What does a small helical protein need in order to hold a surface that changes character from one end to the other? The target is a nucleotidyltransferase from an unclassified Candidatus Dependentiae bacterium, and the sequence may be only one of its domains. The site is mostly helical. One end carries basic side chains, the other is rich in acidic ones, and a greasy patch lies between. A binder must therefore match charge at both ends without burying a charge in the middle.

Every structure here is modelled, and whether a change helps or harms binding is a computed forecast that no experiment has checked.

Target sequence: MEKIKNRQNSLEKSINSLERSVEKYKNKKFTDLNDYQEFRDSIIQRFEFTTDIFWKFISDYLKDEYSMQLDIIRPKPVLKESQNVGILSQEEHDLAIKMIESRNITSHSYNEELAEKITHEIPQYFDLIKTVFNRIKS

Starting binder, the first baseline: QDEDDEDDMDLLELMIMLAEDLDDEDLEEYAEILADNLLRRGRRMSPEGQRQRVERIYEIVREAKERRQ

Modelled complex:
């Protein structure tokens, strides 16, 4: 009970932080390659943390609102269960899975080409997270 | 260089803000993400600069845990 409220607060703060970075990315104010590369690493790091809190928040929500006993507490199974009960549409679930795959790439296979690809994708992942969060937050 | 320090401070400020709400496990996970990023992706930061920022990250974790005692 208190755990989900604390995670909701953390997720909201992380979403707001990621939102500011997404807006900066869209405005493309970078004139120095090194400054852009450091910004890119920073927005990816905000994406990593926001994604991690997001699926854990979904897990907490399933436990509290649906009294669900989750045997497998990993991102993709949790997101699938959220689709099964109607929290995520099929399109939202499919995008969330792609988001988790991108998140996993940042942990294991980070290079310049992948960082650029993931950064380009982050705005749509941010929109997904914010939309779902606003739908289910209390 | 000041811009680089400002970006790093924003992420540390976020960590400090989140520390109020994160349990110890989540706080340590976030700290590891920040530290790993600095050690693997620290572009314009000297090894000493990286070490100092990693030390600051874990100092924030210790201080947050102490406030919860």
């Amino acid at each position: 009970m208190e755990k989900i409220k604390n995670r909701q607060n953390s997720l909201e703060k992380s979403i707001n932080s990621l939102e500011r970075s997404v807006e900066k990315y869209k405005n493309k104010k970078f004139t120095d390659l090194n400054d852009y590369q450091e910004f890119r690493d920073s927005i990816i790091q905000r994406f990593e943390f926001t994604t991690d809190i997001f699926w854990k928040f979904i897990s907490d929500y399933l436990k509290d609102e649906y009294s669900m006993q989750l045997d497998i507490i990993r991102p993709k199974p949790v997101l699938k269960e959220s689709q099964n009960v109607g929290i995520l549409s099929q399109e939202e679930h499919d995008l969330a899975i792609k988001m988790i795959e991108s998140r996993n790439i940042t942990s294991h296979s980070y290079n310049e080409e992948l960082a650029e690809k993931i950064t380009h994708e982050i705005p749509q992942y941010f929109d997904l997270i914010k939309t779902v969060f606003n739908r289910i937050k209390s | 260089q000041d811009e680089d320090d400002e970006d790093d401070m924003d992420l540390l400020e976020l960590m400090i803000m989140l520390a109020e709400d994160l349990d110890d496990e989540d706080l340590e996970e976030y700290a590891e993400i920040l530290a790993d990023n600095l050690l693997r992706r620290g572009r314009r930061m000297s090894p000493e600069g990286q070490r100092q920022r990693v030390e600051r990250i874990y100092e924030i974790v210790r201080e947050a845990k102490e406030r919860r005692q």

At the start, binder residues Glu20, Asp21, Asp26 and Glu29 face the target's Arg7, Lys13 and Lys56. Binder Tyr30 and Ile33 pack on target Phe49, while binder Arg41, Arg43 and Arg44 face the target's acidic end.

### Trial 1: Ile33Met

Is binding better after Ile33Met, on the binder's third helix, or not? Better, yes, the model predicts. Ile33 packs on target Phe49; Met33 covers both Phe49 and Glu48. The longer, still nonpolar side chain probably gains from that wider reach. Met33 joins the baseline.

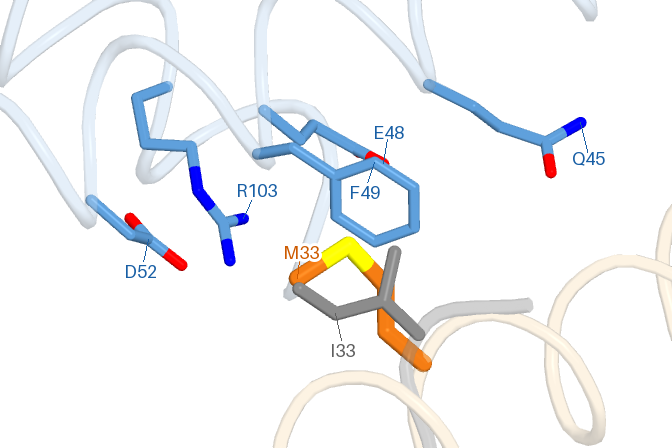
Binder Ile33Met, with the old side chain in gray, the new one in orange and target residues, including Glu48 and Phe49, in blue. The close-ups each come from a single predicted structure, whose polar contacts are dashed; only those that persist from model to model count as bonds in the text.

### Trial 2: Asp7Glu, Glu29Gln and Arg43Phe

Could you give your best estimate of whether Asp7Glu, Glu29Gln and Arg43Phe together strengthen, weaken or preserve binding to the target? They weaken it, by this estimate, and by a large margin. Asp7, on the first helix, has only a glancing contact with target Lys24, and Glu7 has none that lasts. On the third helix, Glu29's salt bridge with target Lys56 becomes a hydrogen bond from Gln29. In the loop after it, Arg43 gives up salt bridges with target Asp41 and Glu112, and Phe43 finds no steady contact. The lost charge pairing may explain the drop, but the trio cannot say which replacement matters most. The baseline stands.

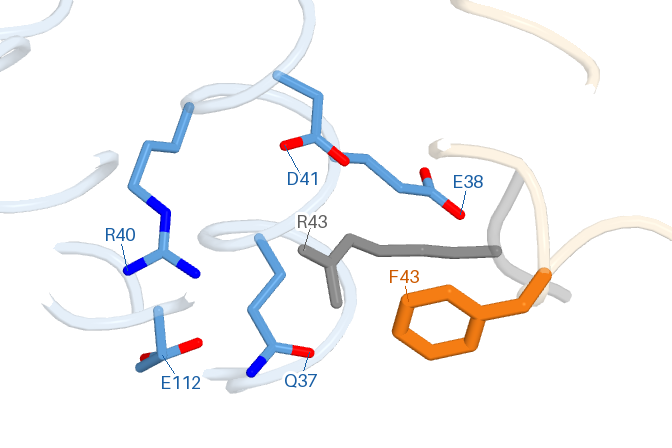
Binder Arg43Phe, near target residues Gln37, Glu38, Arg40, Asp41 and Glu112.

### Trial 3: Asp23Pro

Does the Asp23Pro variant, changed in the loop between helices two and three, bind the target less well than the baseline? Yes, less well, the model predicts. Residue 23 itself matters little to the contacts: Asp23 grazes target Lys3, and Pro23 grazes target Asn6. But the whole pose shifts. Glu20 loses its salt bridge with target Lys13, and Met17 loses a backbone hydrogen bond to the same residue. New contacts from Asp8, Leu14 and Leu18 evidently do not make up for this. Asp23 stays.

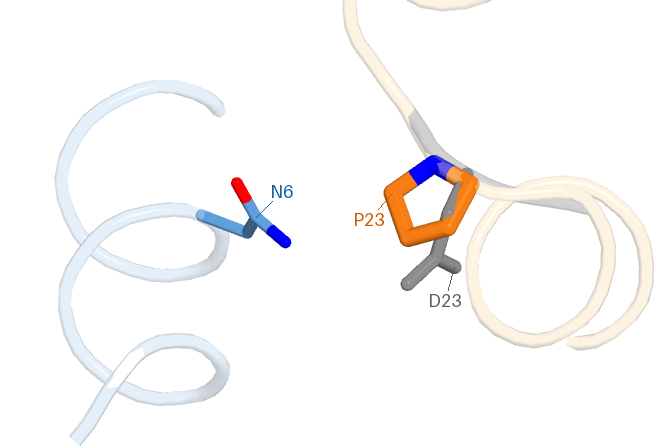
Binder Asp23Pro, with the old binder laid onto the new pose and target Asn6 drawn.

### Trial 4: Glu20Leu

True or false: compared with the baseline, Glu20Leu on the second helix changes predicted binding to the target very little? False; binding is predicted to deteriorate greatly. Glu20 forms a salt bridge with target Lys13. Leu20 has no charge to offer that lysine, which is the likely problem, although the model finds no placement reliable enough to show new contacts. Glu20 is kept.

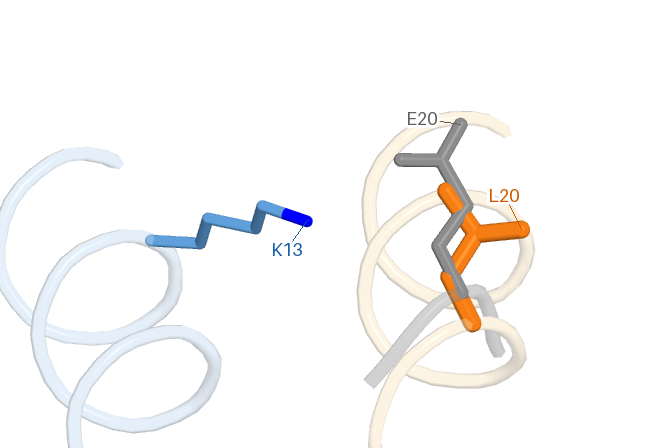
Binder Glu20Leu, beside target Lys13.

### Trial 5: Asp23Pro, Arg43Phe and Arg53Ala

Before Asp23Pro, Arg43Phe and Arg53Ala go on the order sheet together: do they hurt binding to the target? No, they are predicted to help, and by a lot. Phe43 now packs on target Asp41, replacing Arg43's salt bridges with Asp41 and Glu112 and leaving no like charge beside target Arg40. Binder Arg44 gains a hydrogen bond to target Gln37, and Leu18 reaches Phe49. Residue 53, on the fourth helix, has no steady target contact before or after.

Asp23Pro alone was unfavorable on this same baseline, so the benefit seems to depend on the other two, whose shares cannot be separated. All three are carried forward.

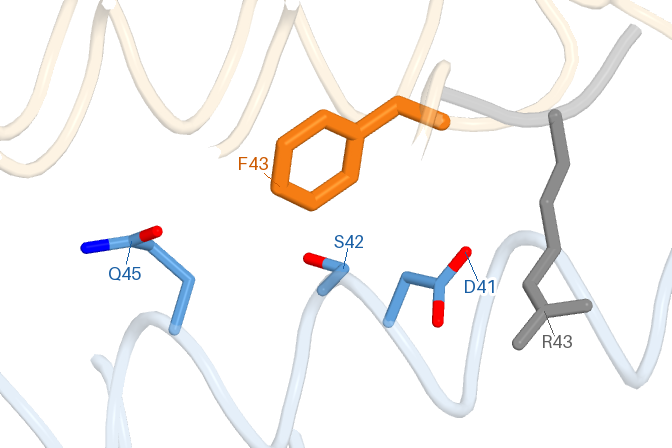
Binder Arg43Phe, with the old binder laid onto the new pose and target Asp41, Ser42 and Gln45 drawn.

### Trial 6: Asn37Arg

Is binding better after Asn37Arg, on the third helix, or not? Not; it is predicted to be far worse. Asn37 hydrogen-bonds to target Gln45 and Glu48. Arginine's positive charge might seem welcome near Glu48, yet no dependable pose emerges. Its greater bulk may be the difficulty, though no contacts confirm that. The baseline keeps Asn37.

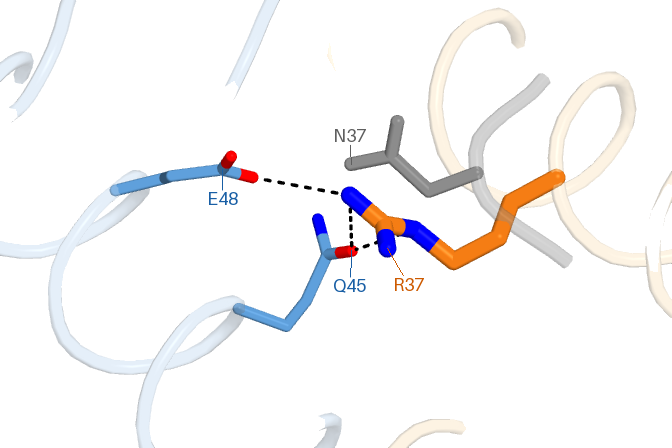
Binder Asn37Arg, near target Gln45 and Glu48.

### Trial 7: Arg41Glu

Could you give your best estimate of whether Arg41Glu, near the end of the third helix, strengthens, weakens or preserves binding to the target? It weakens it, by this estimate, and severely. Arg41 forms a salt bridge with target Glu48, hydrogen-bonds to the backbone of Thr106 and packs on Tyr110. Glu41 instead sits by target Asp41, where like charges probably repel. Phe43 and Arg44 also lose packing nearby. Arg41 remains.

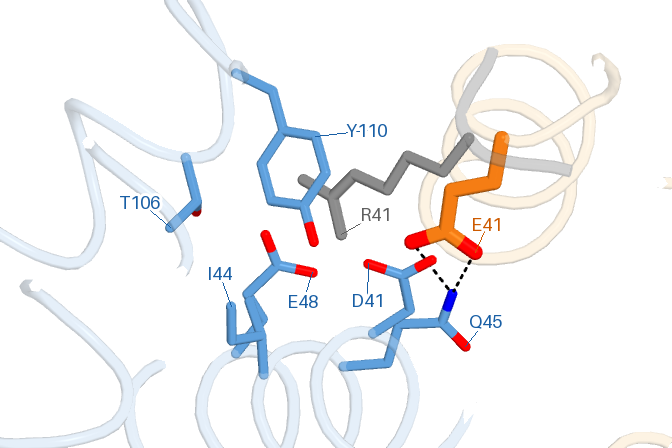
Binder Arg41Glu, among target residues including Asp41, Glu48, Thr106 and Tyr110.

### Trial 8: Leu39Arg

Does the Leu39Arg variant, also changed on the third helix, bind the target less well than the baseline? Yes, much less well, according to the prediction. Neither Leu39 nor Arg39 has a steady target contact. Phe43 loses its packing on target Asp41, but Asn37 and Arg41 each gain a contact, so the interface does not really explain so large a drop. The baseline is unchanged.

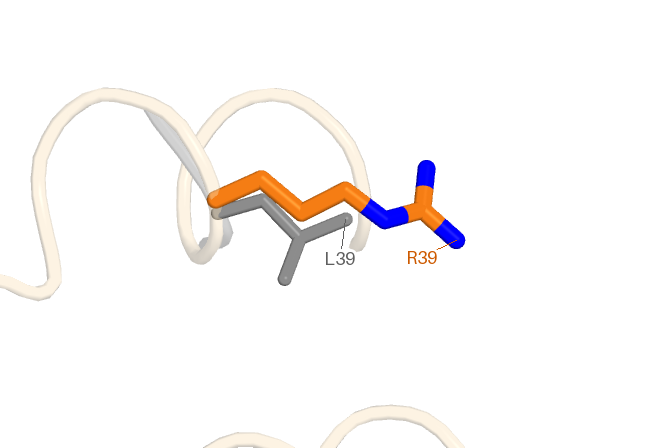
Binder Leu39Arg, with no target residue close enough to be drawn.

### Trial 9: Arg44Gln

True or false: compared with the baseline, Arg44Gln in the loop after the third helix changes predicted binding to the target very little? False; binding is predicted to improve. Both side chains hydrogen-bond to target Gln37 and pack on Glu38. Gln44 also packs on Asn34, and it removes a positive charge that sat close to target Arg40. Relief from that repulsion is a plausible reason. Gln44 enters the baseline.

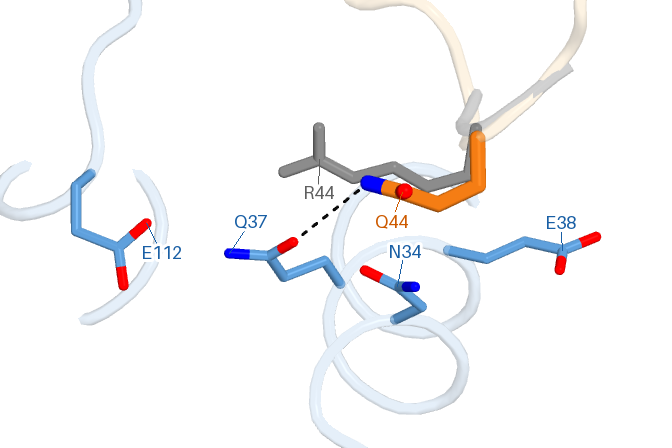
Binder Arg44Gln, near target Asn34, Gln37, Glu38 and Glu112.

### Trial 10: Glu20Met

Before Glu20Met goes on the order sheet: does this replacement on the second helix hurt binding to the target? Yes, predicted binding suffers badly. The salt bridge from Glu20 to target Lys13 is again at stake, and Met20, like Leu20 earlier, is uncharged. That shared lack is the likeliest reason, though the variant's placement is too uncertain to read. Glu20 stays.

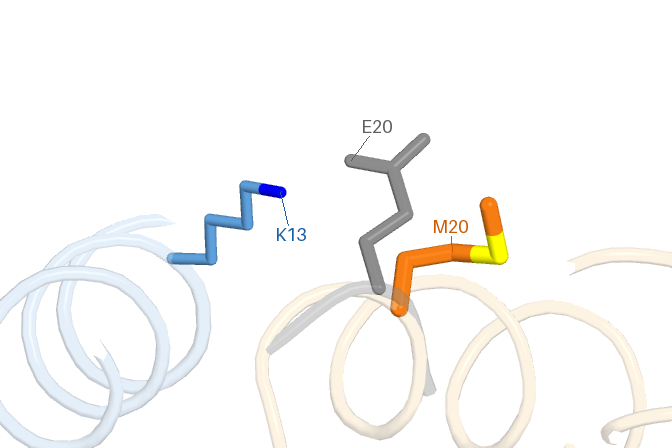
Binder Glu20Met, beside target Lys13.

### Trial 11: Leu22Glu, Asn37Arg and Arg41Glu

Is binding better after Leu22Glu, Asn37Arg and Arg41Glu together, or not? Not; the model expects it to be far worse. In the baseline, Leu22 packs on target Ser10, Asn37 hydrogen-bonds to Gln45 and Glu48, and Arg41 pairs with Glu48. No trustworthy pose shows what replaces these contacts. Asn37Arg and Arg41Glu each did great harm alone on an earlier baseline, so Leu22Glu's share stays hidden. None is adopted.

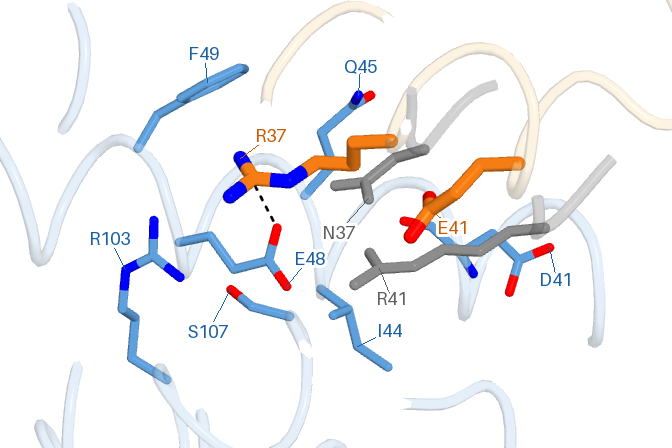
Binder Arg41Glu and Asn37Arg, near target residues including Asp41, Gln45, Glu48 and Phe49.

### Trial 12: Met17Glu, Leu22Glu and Asn37Arg

Could you give your best estimate of whether Met17Glu, Leu22Glu and Asn37Arg together strengthen, weaken or preserve binding to the target? They weaken it, by this estimate, and heavily. Met17, on the second helix, packs on target Lys13 and hydrogen-bonds to it through its own backbone. Leu22 packs on Ser10. The new pose is unreliable, and Asn37Arg, damaging by itself earlier, could account for much of the loss. The two glutamates remain unjudged, and the baseline holds.

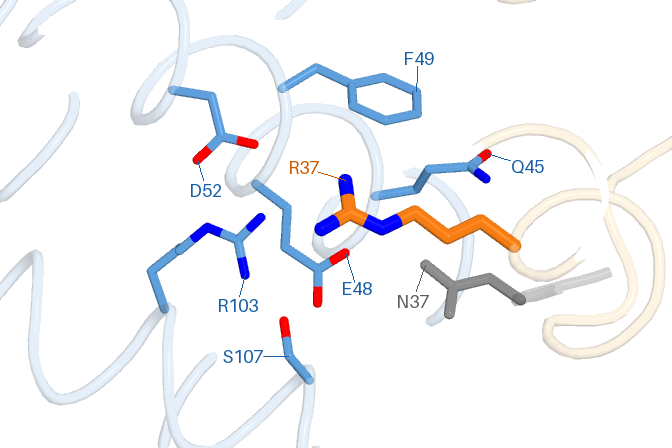
Binder Asn37Arg, near target residues including Gln45, Glu48 and Phe49.

### Trial 13: Leu18Phe, Asp21Asn and Gln44Phe

Does the variant with Leu18Phe, Asp21Asn and Gln44Phe bind the target less well than the baseline? Yes, far less well, the model predicts. Leu18 packs on target Ser10, Phe49 and Ile53; Asp21 forms a salt bridge with Lys13; Gln44 hydrogen-bonds to Gln37. Asn21 cannot supply the negative charge, which may contribute, but nothing separates the three and the new pose is unclear. All three are dropped.

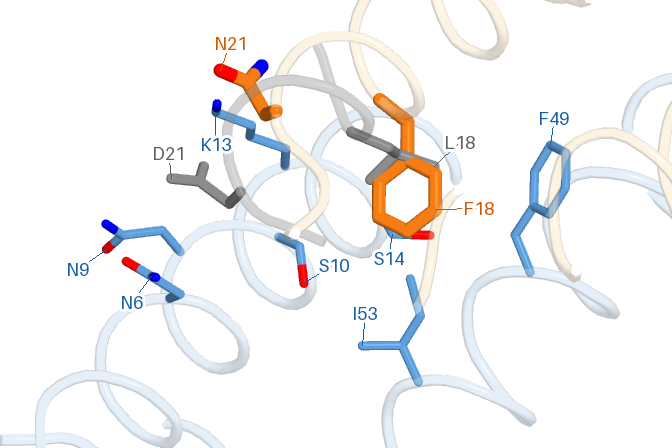
Binder Leu18Phe and Asp21Asn, laid onto the earlier design's pose near target residues including Ser10, Lys13 and Phe49.

### Trial 14: Asn37Arg

True or false: compared with the baseline, which now carries Gln44, Asn37Arg changes predicted binding to the target very little? False; binding is predicted to deteriorate greatly. Removing the neighboring arginine at position 44 has not made room for this one. Asn37's hydrogen bonds to target Gln45 and Glu48 are again put at risk, and no convincing pose shows a substitute. Asn37 stays.

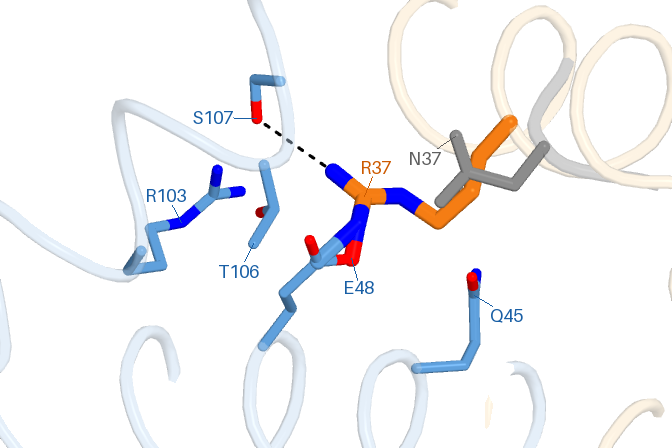
Binder Asn37Arg, near target Gln45, Glu48, Arg103, Thr106 and Ser107.

### Trial 15: Arg41Glu

Before Arg41Glu goes on the order sheet, now beside Gln44: does it hurt binding to the target? Yes, predicted binding suffers badly. Arg41 still pairs with target Glu48 and still touches Thr106 and Tyr110. Reversing its charge at this acidic end is the probable fault, as before, although this time the pose is too doubtful to show where Glu41 goes. Arg41 is retained.

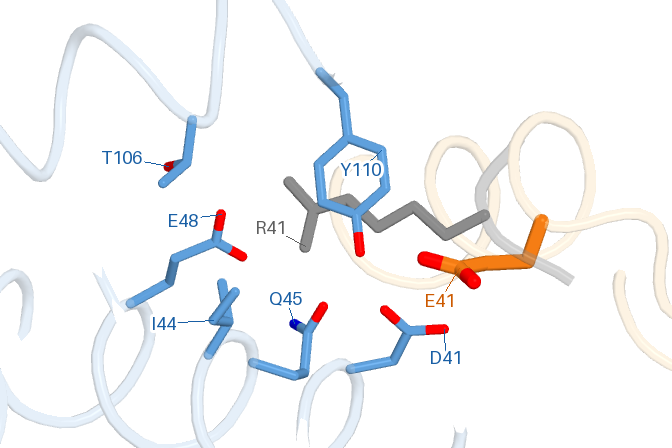
Binder Arg41Glu, among target residues including Asp41, Glu48, Thr106 and Tyr110.

### Trial 16: Glu29Gln

Is binding better after Glu29Gln alone, or not? Not; it is predicted to be far worse. Glu29 has a salt bridge with target Lys56 but also sits near Asp52, a like charge. Gln29 eases that repulsion and keeps a hydrogen bond to Lys56, yet the forecast falls sharply. The full negative charge probably matters more. This also makes Glu29Gln a suspect in the second trial's loss. Glu29 stays.

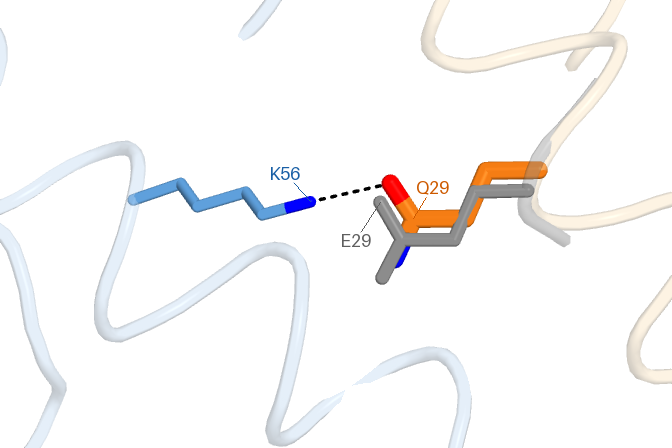
Binder Glu29Gln, beside target Lys56.

### Trial 17: Asp7Glu, Arg41Glu and Lys65Ile

Could you give your best estimate of whether Asp7Glu, Arg41Glu and Lys65Ile together strengthen, weaken or preserve binding to the target? They weaken it, by this estimate, and greatly. Asp7 and Lys65, on the first and fourth helices, have no steady target contact in the baseline. Arg41 does, and Arg41Glu alone was just as plainly harmful on this baseline, so it may suffice to explain the result. With no reliable pose, the other two cannot be assessed. The baseline stands.

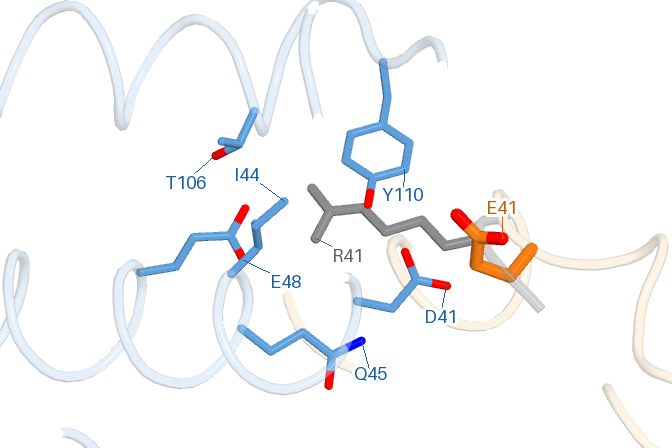
Binder Arg41Glu, among target residues including Asp41, Glu48, Thr106 and Tyr110.

### Trial 18: Met33Lys

Does the Met33Lys variant bind the target less well than the baseline? Yes, much less well, the model predicts. Met33 packs on target Glu48 and Phe49. Lysine might have paired with Glu48, but its charge is probably a poor match for the greasy surface of Phe49. No firm pose settles the matter. Met33 is kept.

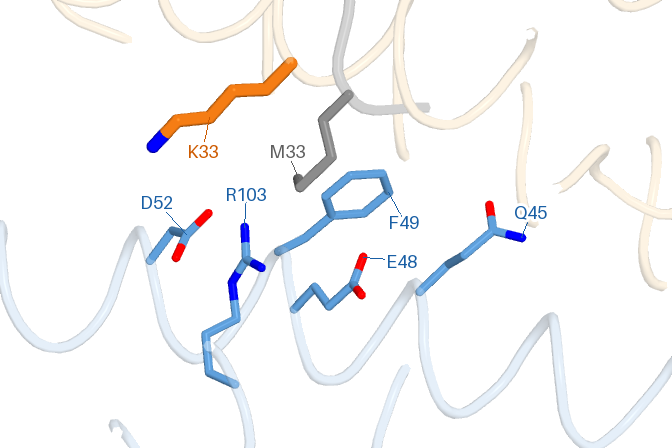
Binder Met33Lys, near target residues including Glu48, Phe49 and Asp52.

### Trial 19: Asp26Tyr

True or false: compared with the baseline, Asp26Tyr on the third helix changes predicted binding to the target very little? False; binding is predicted to deteriorate greatly. Asp26 forms salt bridges with target Arg7 and Lys56. Tyr26 is bulky and neutral, so losing the negative charge between two basic residues is the likely cost, though its new position is uncertain. Asp26 remains.

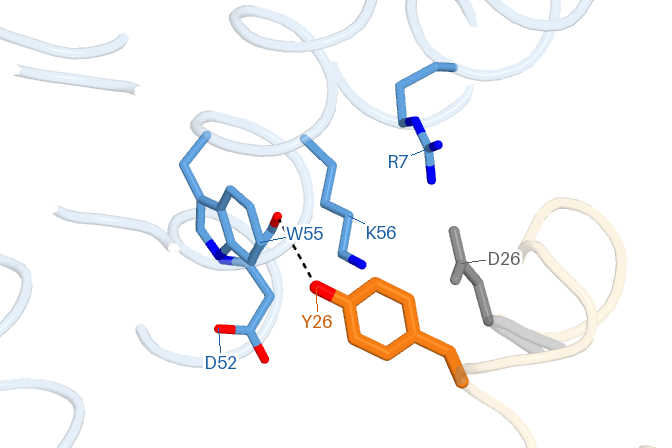
Binder Asp26Tyr, near target Arg7, Asp52, Trp55 and Lys56.

### What this target wants from a binder

The best design overall is the baseline left by the ninth trial, carrying Asp23Pro, Ile33Met, Arg43Phe, Arg44Gln and Arg53Ala. It is predicted to bind far better than the start.

Final binder: QDEDDEDDMDLLELMIMLAEDLPDEDLEEYAEMLADNLLRRGFQMSPEGQRQAVERIYEIVREAKERRQ

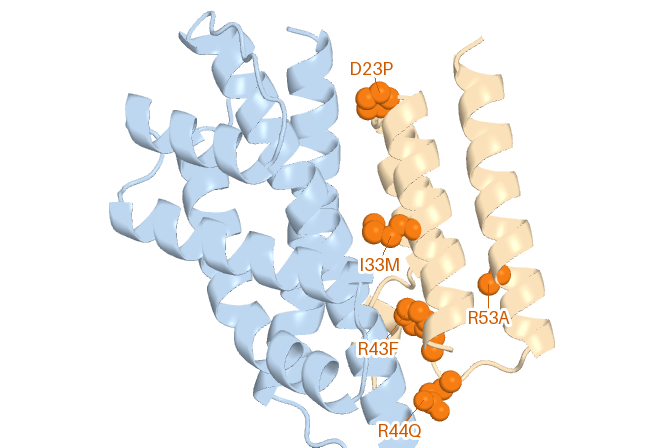
The whole final complex, with the target in pale blue, the binder in pale orange and the side chains that differ from the start as orange spheres.

So what do the predictions favor? At the target's basic end, they favor acids: Glu20 facing Lys13, Asp26 facing Arg7 and Lys56, and Glu29 facing Lys56. Every neutral replacement tried alone at these positions costs a great deal. Asp21 probably belongs with them, but it was changed only in company.

Over Phe49, position 33 favors a nonpolar side chain, with methionine ahead of isoleucine and lysine far behind. Leu18 packs there too, though its one replacement came within a losing trio.

Toward the acidic end, Arg41 should keep its positive charge. That does not make every added arginine welcome: Asn37 is best left alone, and Gln44 is favored over arginine close to target Arg40. Phe43 belongs to a successful combination, but its own share is unproven. Pro23 looks unfavorable alone and acceptable only in that combination.

Finally, Leu39 is a caution. A residue with no steady target contact can still matter, so a lack of contact is not a license to change it.